# Mutating a nanobody against an archaeal DUF3227 protein

The target was a DUF3227 domain-containing protein from a Nitrososphaeria archaeon: MIEDKPRTGKGERELVIHIKEIFRSTLKDLLGPSGLNALEHYLSRKLQDNMYEVFVSSPSTFYAVLRSFLGKGADAILRIAATKLIEDGKIIGLSAGEFVELMKRNDEESYRRFVNSFRRG

The starting nanobody, numbered sequentially, was: QVQLVESGGGLVQAGGSLRLSCGASGTTVSKYEMGWYRQASGKQRELVASIYTGGIPDYADSVKGRFTISRDNAKNTVYLQMNSLKPEDTAVYYCKASVTVSLRLYDYWGQGTQVTVSS

A model of the two together, with the target as the first chain:
């Protein structure tokens, strides 16, 4: 029985778009336009992919490449971004530290918790 | 059904080299994020190296400069070249394939291959 009429793929595609938009917006606020441009250029070249697509599909890969660029600064930036997302009500059910630790893991449970922490806007 | 089979493990003297192979069947390795993990006796399984679908490798700090992960799409195989081996590299090494479909991550594991490094 279908009480709500979401289509397979459509609801997921909308969530992916939402996650990418809120993460990019948060990074833009944190880094400013110039800082964001530098990050986007570096990460997209290293990943050979859109960095926001990778953030959603493989947060552990995103973290690894960010770490290669920023060293210890990667954890700091992600914790600050997570804190802002939590304060804005975009991420629920996790602390900023927990969110970043989930990003580092490449396993089914961690990824499920990562995705489920995002509130639909 | 995806199946992963590791090979190339064995006993080697410290300072030596080994090359592990992970052959895949039921799919193509280029569709997956591939990784090598290891578990020493009494310890938790840890990431050693991974190779992203775009071909970008990543390494644990303890193996950087000594280990190289690579992928041969024609042979449908992922390799771990291990150089300058140390006794602390002794572990069972596992191949893992990961893919995200519809916001769900699916993992597939091999059975593991023992690597023993003697001093």
């Amino acid at each position: 029985m279908i009480e709500d009429k979401p289509r397979t793929g459509k609801g997921e595609r909308e969530l992916v778009i939402h996650i990418k938009e809120i993460f990019r917006s948060t990074l833009k606020d944190l880094l400013g336009p110039s800082g964001l441009n530098a990050l986007e250029h570096y990460l997209s070249r290293k990943l050979q992919d859109n960095m926001y697509e990778v953030f959603v599909s493989s947060p552990s890969t995103f973290y690894a490449v960010l770490r290669s660029f920023l060293g210890k600064g990667a954890d700091a930036i992600l914790r600050i971004a997570a804190t802002k997302l939590i304060e804005d009500g975009k991420i629920i059910g996790l602390s900023a530290g927990e969110f970043v630790e989930l990003m580092k893991r490449n396993d089914e449970e961690s990824y499920r918790r990562f995705v489920n922490s995002f509130r639909r806007g | 059904q995806v199946q992963l089979v590791e090979s190339g493990g064995g006993l080697v003297q410290a300072g030596g080299s080994l090359r592990l192979s992970c052959g895949a069947s039921g799919t193509t390795v280029s569709k997956y994020e591939m990784g090598w993990y290891r578990q020493a006796s009494g310890k938790q399984r840890e990431l050693v190296a991974s190779i992203y679908t775009g071909g970008i490798p990543d390494y644990a700090d303890s193996v950087k400069g000594r280990f190289t992960i690579s992928r041969d799409n024609a042979k449908n195989t992922v390799y771990l070249q291990m150089n300058s081996l140390k006794p602390e590299d002794t572990a069972v090494y596992y191949c893992k394939a990961s893919v995200t479909v519809s916001l769900r991550l699916y993992d597939y594991w091999g059975q593991g291959t023992q690597v023993t490094v003697s001093s």

All structures were computer models, and effects on binding were predicted from them rather than measured.

## 1. G54->A and D58->T

In the binder's CDR2, G54 had no steady contact, while D58 rested against target A64. With both mutations introduced, predicted binding held about steady. The alanine reached target L47 and Q48, and the threonine still met A64, apparently for little net benefit.

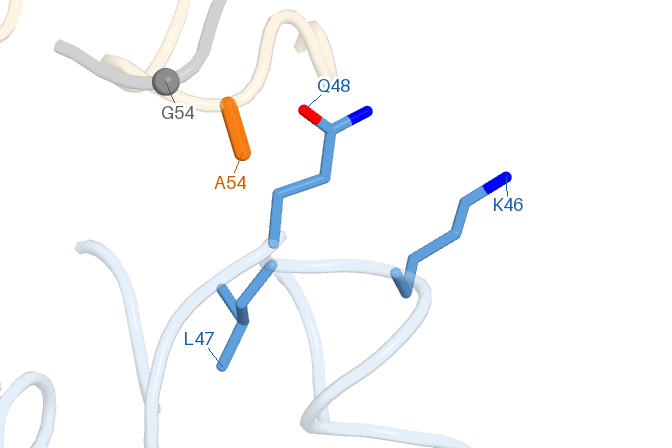
G54->A beside target K46, L47 and Q48, with the old residue gray, the new orange and the target's blue. Throughout, dashed lines are the polar contacts of just the one model drawn; only those that persist from model to model count as bonds in the text.

## 2. L103->I and L105->N

In CDR3, L103 nestled among the target's helical residues E12, L15, V16 and V115, and L105 lay against target D107, E108 and Y111. The mutations were expected to weaken binding greatly. No reliable complex emerged, perhaps because a reshaped side chain and a polar one disrupted hydrophobic packing.

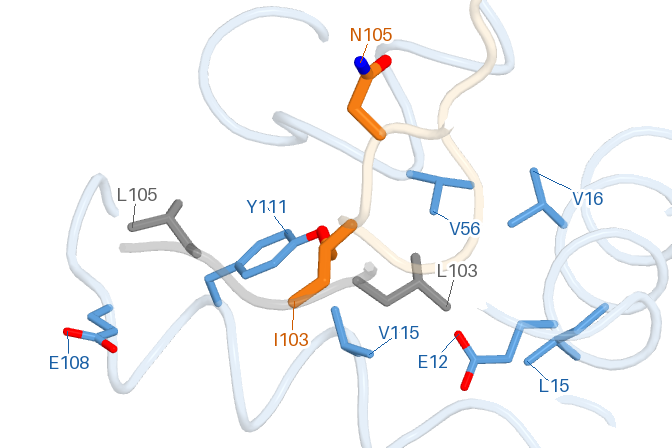
L103->I and L105->N among target L15, V16, Y111 and V115.

## 3. S102->T and L105->V

Binder S102 hydrogen-bonded to target E12, and L105 touched target D107, E108 and Y111. This pair was likely a major setback. The mutant could not be placed confidently; valine may have been too short to reach Y111.

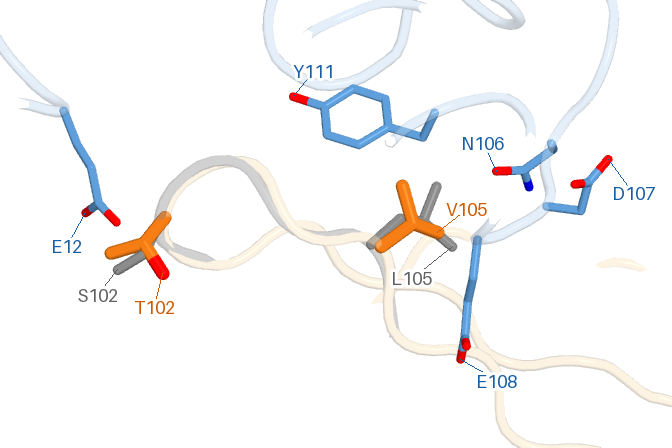
S102->T and L105->V, overlaid on the earlier pose, near target E12, E108 and Y111.

## 4. L105->V and D107->Y

Binder L105 leaned on the target's Y111 patch, while binder D107 touched target E108 and made a backbone hydrogen bond with it, despite their like charges. Introducing these mutations gave far looser predicted binding. The pose was uncertain, and any relief from removing the charge was apparently outweighed by valine's shortness or tyrosine's bulk.

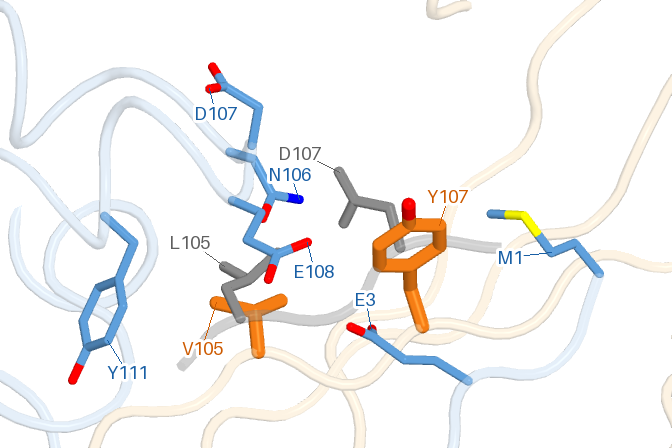
L105->V and D107->Y near target N106, E108 and Y111.

## 5. P57->T and L105->R

P57 in CDR2 had no steady contact; binder L105 met target D107, E108 and Y111. The pair was expected to improve binding, and this mutant became the working design.

Arginine kept the packing against E108 and Y111 and added a hydrogen bond to target N106, while binder D58 lost target A64. Arginine's long stem and polar tip plausibly suited this mixed surface, though the threonine, still without steady contact, could have helped indirectly.

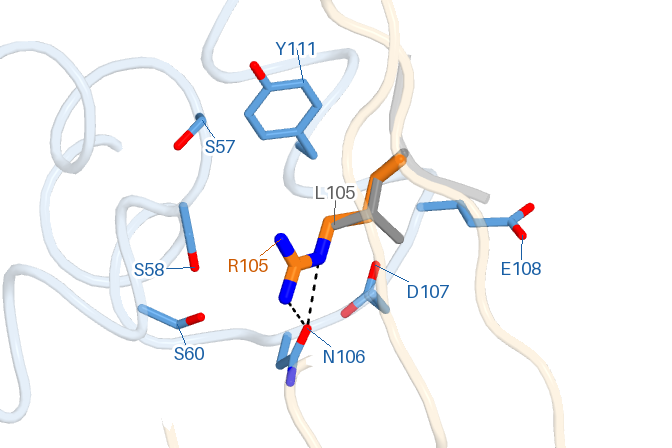
L105->R beside target N106, E108 and Y111.

## 6. T53->R, I56->S and D107->E

In CDR2, T53 grazed target L47 and I56 lay against target K46 and V65; binder D107 met target E108. The trio was likely an improvement and was carried forward.

R53 formed a salt bridge with target D49, S56 largely withdrew, and E107 kept the aspartate's contacts and unfavorable charge. Binder Y52 gained a hydrogen bond to D49 and traded target A64 for V54, while binder D58 regained A64. Pairing with the acidic D49 probably helped, although no mutation was tested alone.

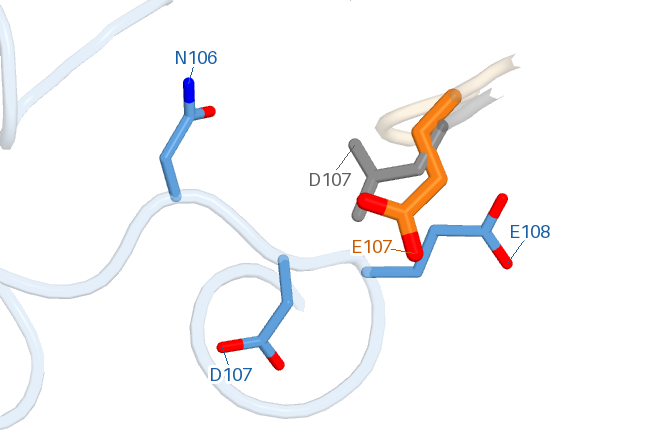
Binder D107->E beside target N106, D107 and E108.

## 7. E33->Y, Y52->F and R105->H

All three binder residues made hydrogen bonds: CDR1's E33 to target S58 and T61, Y52 to target D49, and R105 to target N106 and the S57 backbone. Replacing them was expected to weaken binding sharply. No dependable pose remained, possibly because several polar anchors were disturbed together.

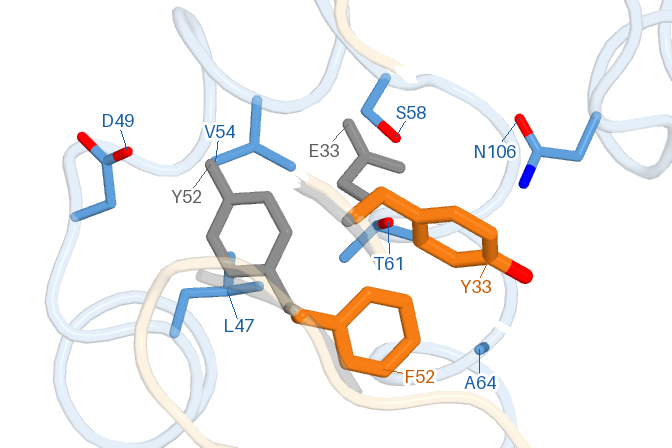
E33->Y and Y52->F, overlaid on the earlier pose, near target D49, S58 and T61.

## 8. Y52->R, D58->W and L103->G

Binder Y52 contacted target L47, D49, V54 and T61, D58 touched target A64, and L103 filled the target's pocket around L15. With these mutations, modelled binding became far looser. The placement was unreliable; glycine presumably left the pocket empty, though either bulky newcomer might also have interfered.

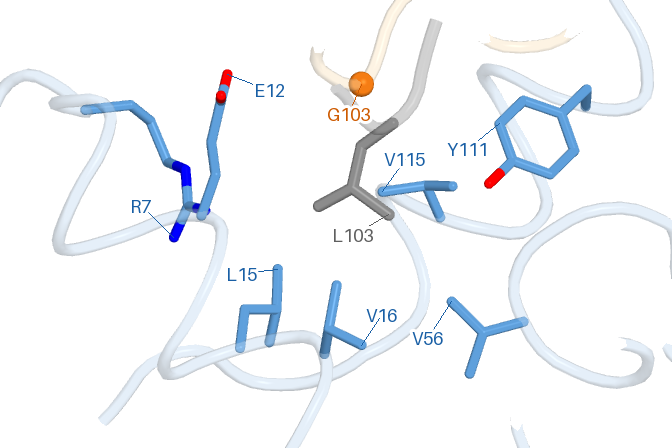
L103->G, overlaid on the earlier pose, among target L15, V16 and V115.

## 9. G54->M and S102->G

Binder G54 only brushed target L47 and Q48, and S102 now scarcely reached target E12. The pair was likely a severe setback. No convincing complex formed, which such faint original contacts did not explain.

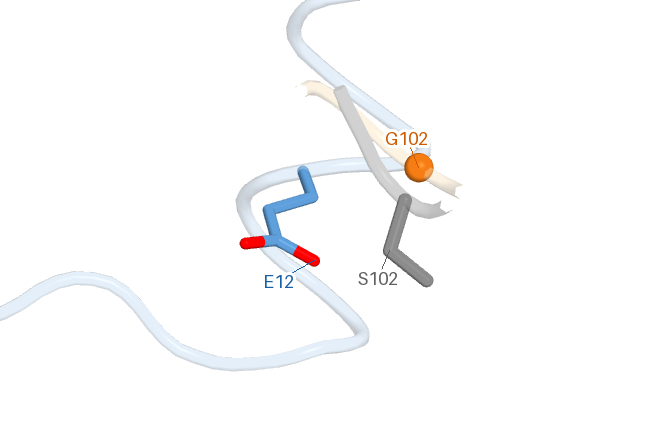
S102->G, overlaid on the earlier pose, beside target E12.

## 10. D58->W and L103->M

Binder D58 touched target A64, and L103 sat among target E12, L15, V16 and V115. Once both were replaced, predicted binding was much looser. The new residues kept the same partners, so the contacts left the loss unexplained.

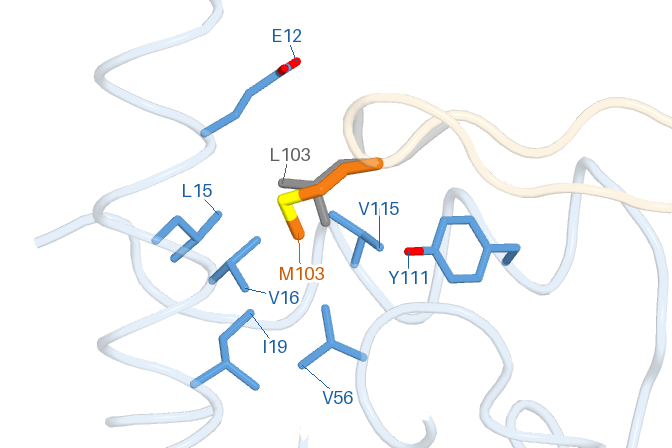
L103->M among target E12, L15, V16 and V115.

## 11. D58->K and K96->N

Binder D58 met target A64, and K96 in CDR3 hydrogen-bonded to the target's N106 backbone. The mutations were expected to weaken binding.

K58 added hydrogen bonds to target S60 and N106, and binder R104 gained a salt bridge with target E12. However, N96 made no steady contact, and binder R105 and E107 each lost a hydrogen bond. Unsettling CDR3 may have outweighed the gains.

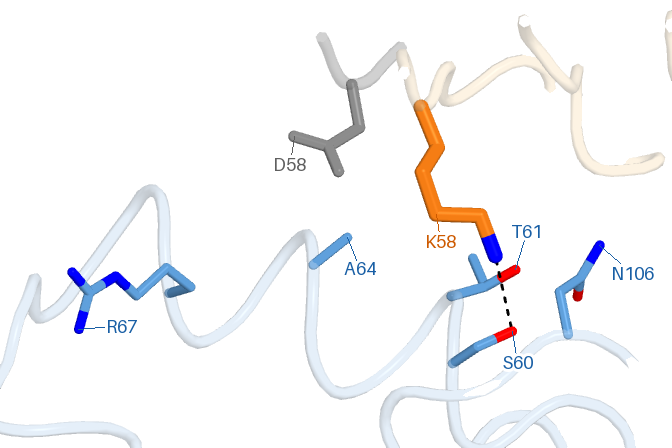
D58->K near target S60, A64 and N106.

## 12. S56->Y and R105->F

Binder S56 skimmed target K46 and V65, while R105 bonded to target S57 and N106 and lay against Y111. This mutant was likely an improvement and became the working design.

Y56 packed against target A64 and V65 and hydrogen-bonded to S68 and the A64 backbone. F105 covered target N106, D107, E108 and Y111. Binder S98 regained a bond to N106, while binder E107 lost its hold on E108. The rings probably filled these surfaces better, though their contributions could not be separated.

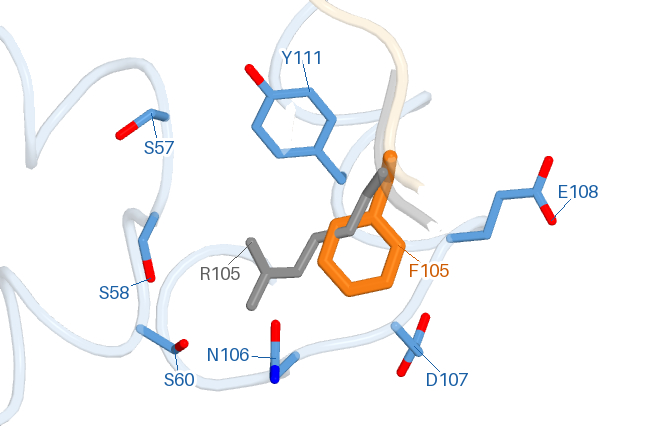
R105->F against target N106, D107, E108 and Y111.

## 13. E33->K, Y56->W and T100->M

Binder E33 hydrogen-bonded to target S58 and T61, Y56 to target A64 and S68, and T100 to the target's S57 backbone. Introducing all three mutations produced far looser predicted binding. No trustworthy pose was found, plausibly because reversing a charge and removing hydroxyls dismantled those bonds.

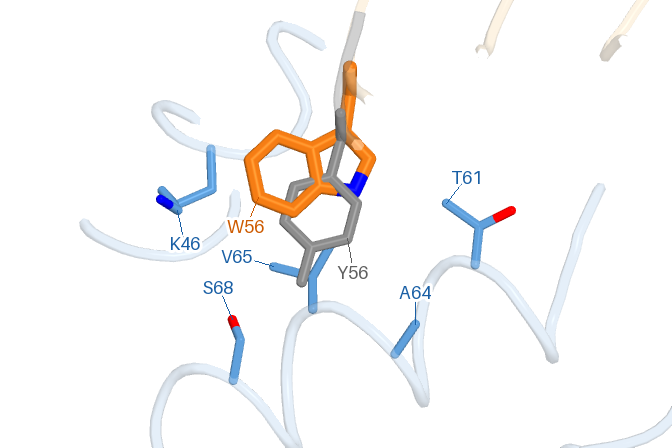
Y56->W near target A64, V65 and S68.

## 14. Y52->R and L103->I

Binder Y52 bonded to target D49 and touched V54 and T61, while L103 occupied the target's helical pocket. The pair was expected to weaken binding. R52 kept T61 but bonded to target S60 instead, and I103 lost target L15 and V16. Poorer packing at both sites was a plausible cause.

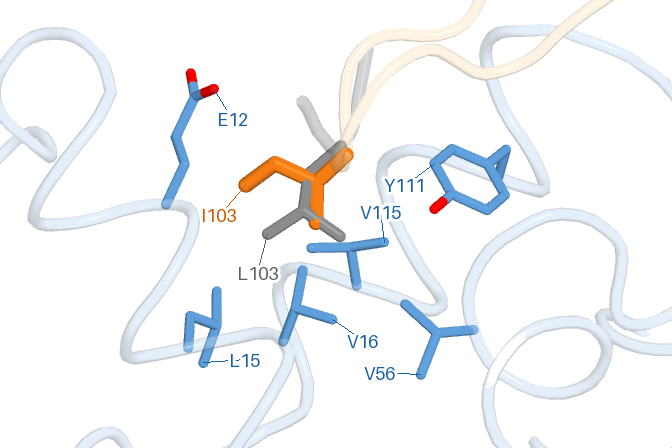
L103->I among target E12, L15, V16 and V115.

## 15. L103->K and E107->Y

Binder L103 filled the same pocket, and E107 only skirted target N106, D107 and E108. These mutations were likely a large setback. The complex could not be modelled confidently; burying a charge among hydrophobic residues may have been costly, even with target E12 nearby.

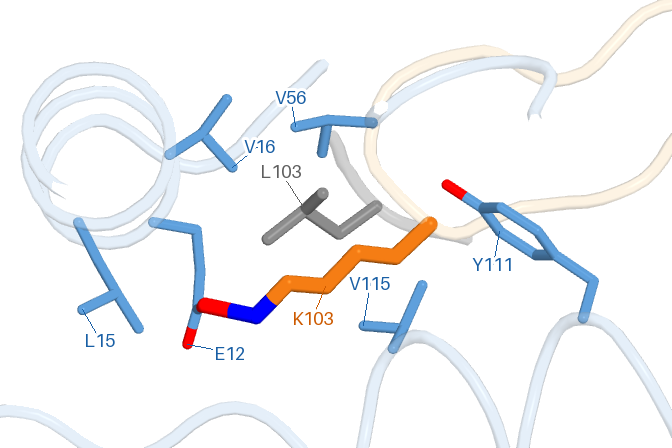
L103->K among target E12, L15, V16 and V115.

## 16. Y52->H and D58->N

Binder Y52 engaged target D49, V54 and T61, and D58 met target A64. With both mutated, predicted binding stayed about level, and the working design was retained. Both replacements kept those contacts, although binder E33 lost its bond to target S58. Histidine, another polar ring, seemed able to stand in for tyrosine.

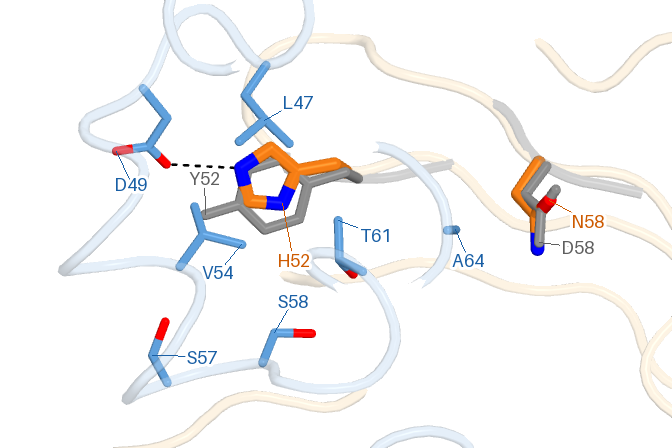
Y52->H and D58->N near target D49, V54, T61 and A64.

## 17. K96->P, S102->D and F105->P

Binder K96 bonded to target N106, S102 grazed target E12, and F105 covered the target's Y111 patch. The mutations were expected to weaken binding drastically. No credible pose emerged: the prolines may have distorted CDR3, and aspartate may have repelled E12.

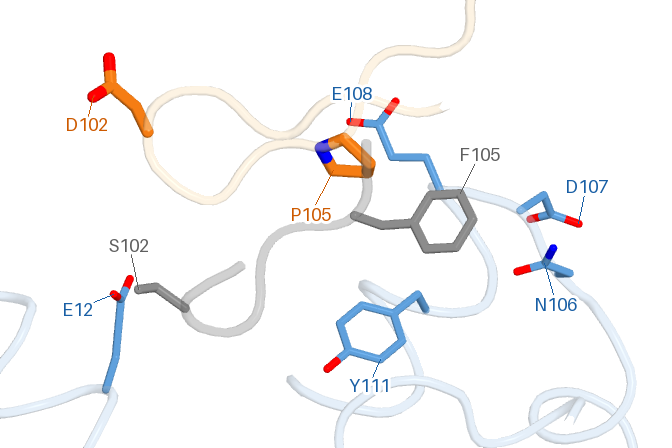
S102->D and F105->P, overlaid on the earlier pose, near target E12, E108 and Y111.

## 18. G54->Y and F105->I

Binder G54 lightly touched target L47 and Q48, and F105 spanned target N106, D107, E108 and Y111. The pair was likely a setback. Y54 reached target Q48 and D49, but I105 kept only E108 and Y111, and binder S98 lost its bond to N106. Isoleucine probably covered too little of this patch.

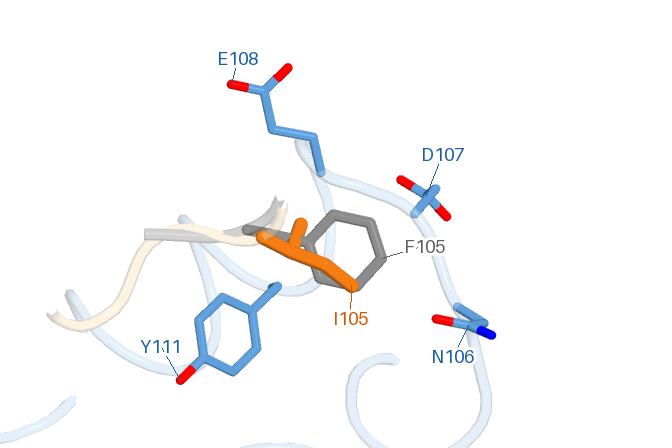
F105->I beside target N106, D107, E108 and Y111.

## 19. L103->F and E107->Y

Binder L103 contacted target E12, L15, V16 and V115, while E107 hardly touched the target. Introducing the two rings gave looser predicted binding. F103 additionally reached target I19 and V56, and Y107 rested on target E108. The extra contacts did not account for the decline, though crowding was possible.

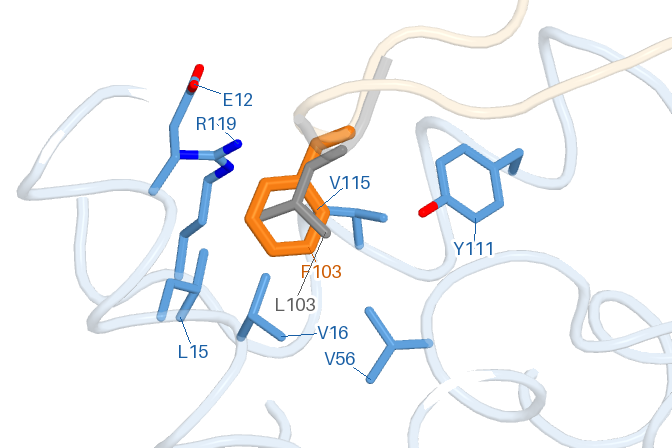
L103->F among target L15, V16, V56 and V115.

## What the predictions favored

The best design was mutant 12, carrying T53->R, I56->Y, P57->T, L105->F and D107->E relative to the start. Its interface was modelled confidently, and it was predicted to bind far better than the starting nanobody.

Its sequence was: QVQLVESGGGLVQAGGSLRLSCGASGTTVSKYEMGWYRQASGKQRELVASIYRGGYTDYADSVKGRFTISRDNAKNTVYLQMNSLKPEDTAVYYCKASVTVSLRFYEYWGQGTQVTVSS

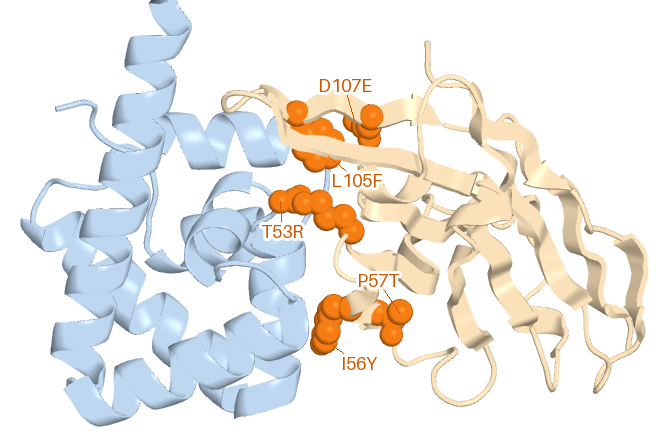
The final complex, with the target pale blue, the binder pale orange and side chains differing from the start as orange spheres.

In CDR3, the predictions favored leucine at 103 for the target's L15, V16 and V115 pocket, and a long or broad side chain at 105, phenylalanine in the best design, against target Y111. Around these, binder K96 and S98 bonded to target N106, T100 to target S57, and R104 to target E12.

Elsewhere, they favored a hydrogen-bonding ring at 52 and a positive charge at 53 facing target D49, tyrosine at 56 along the target's A64 to S68 helix, and keeping E33 for target S58 and T61.

Every mutant that replaced binder L103, E33 or K96, or put valine, isoleucine, asparagine, histidine or proline at 105, was predicted to bind worse. Because mutations always came in groups, individual blame remained uncertain, but the predictions favored avoiding these changes.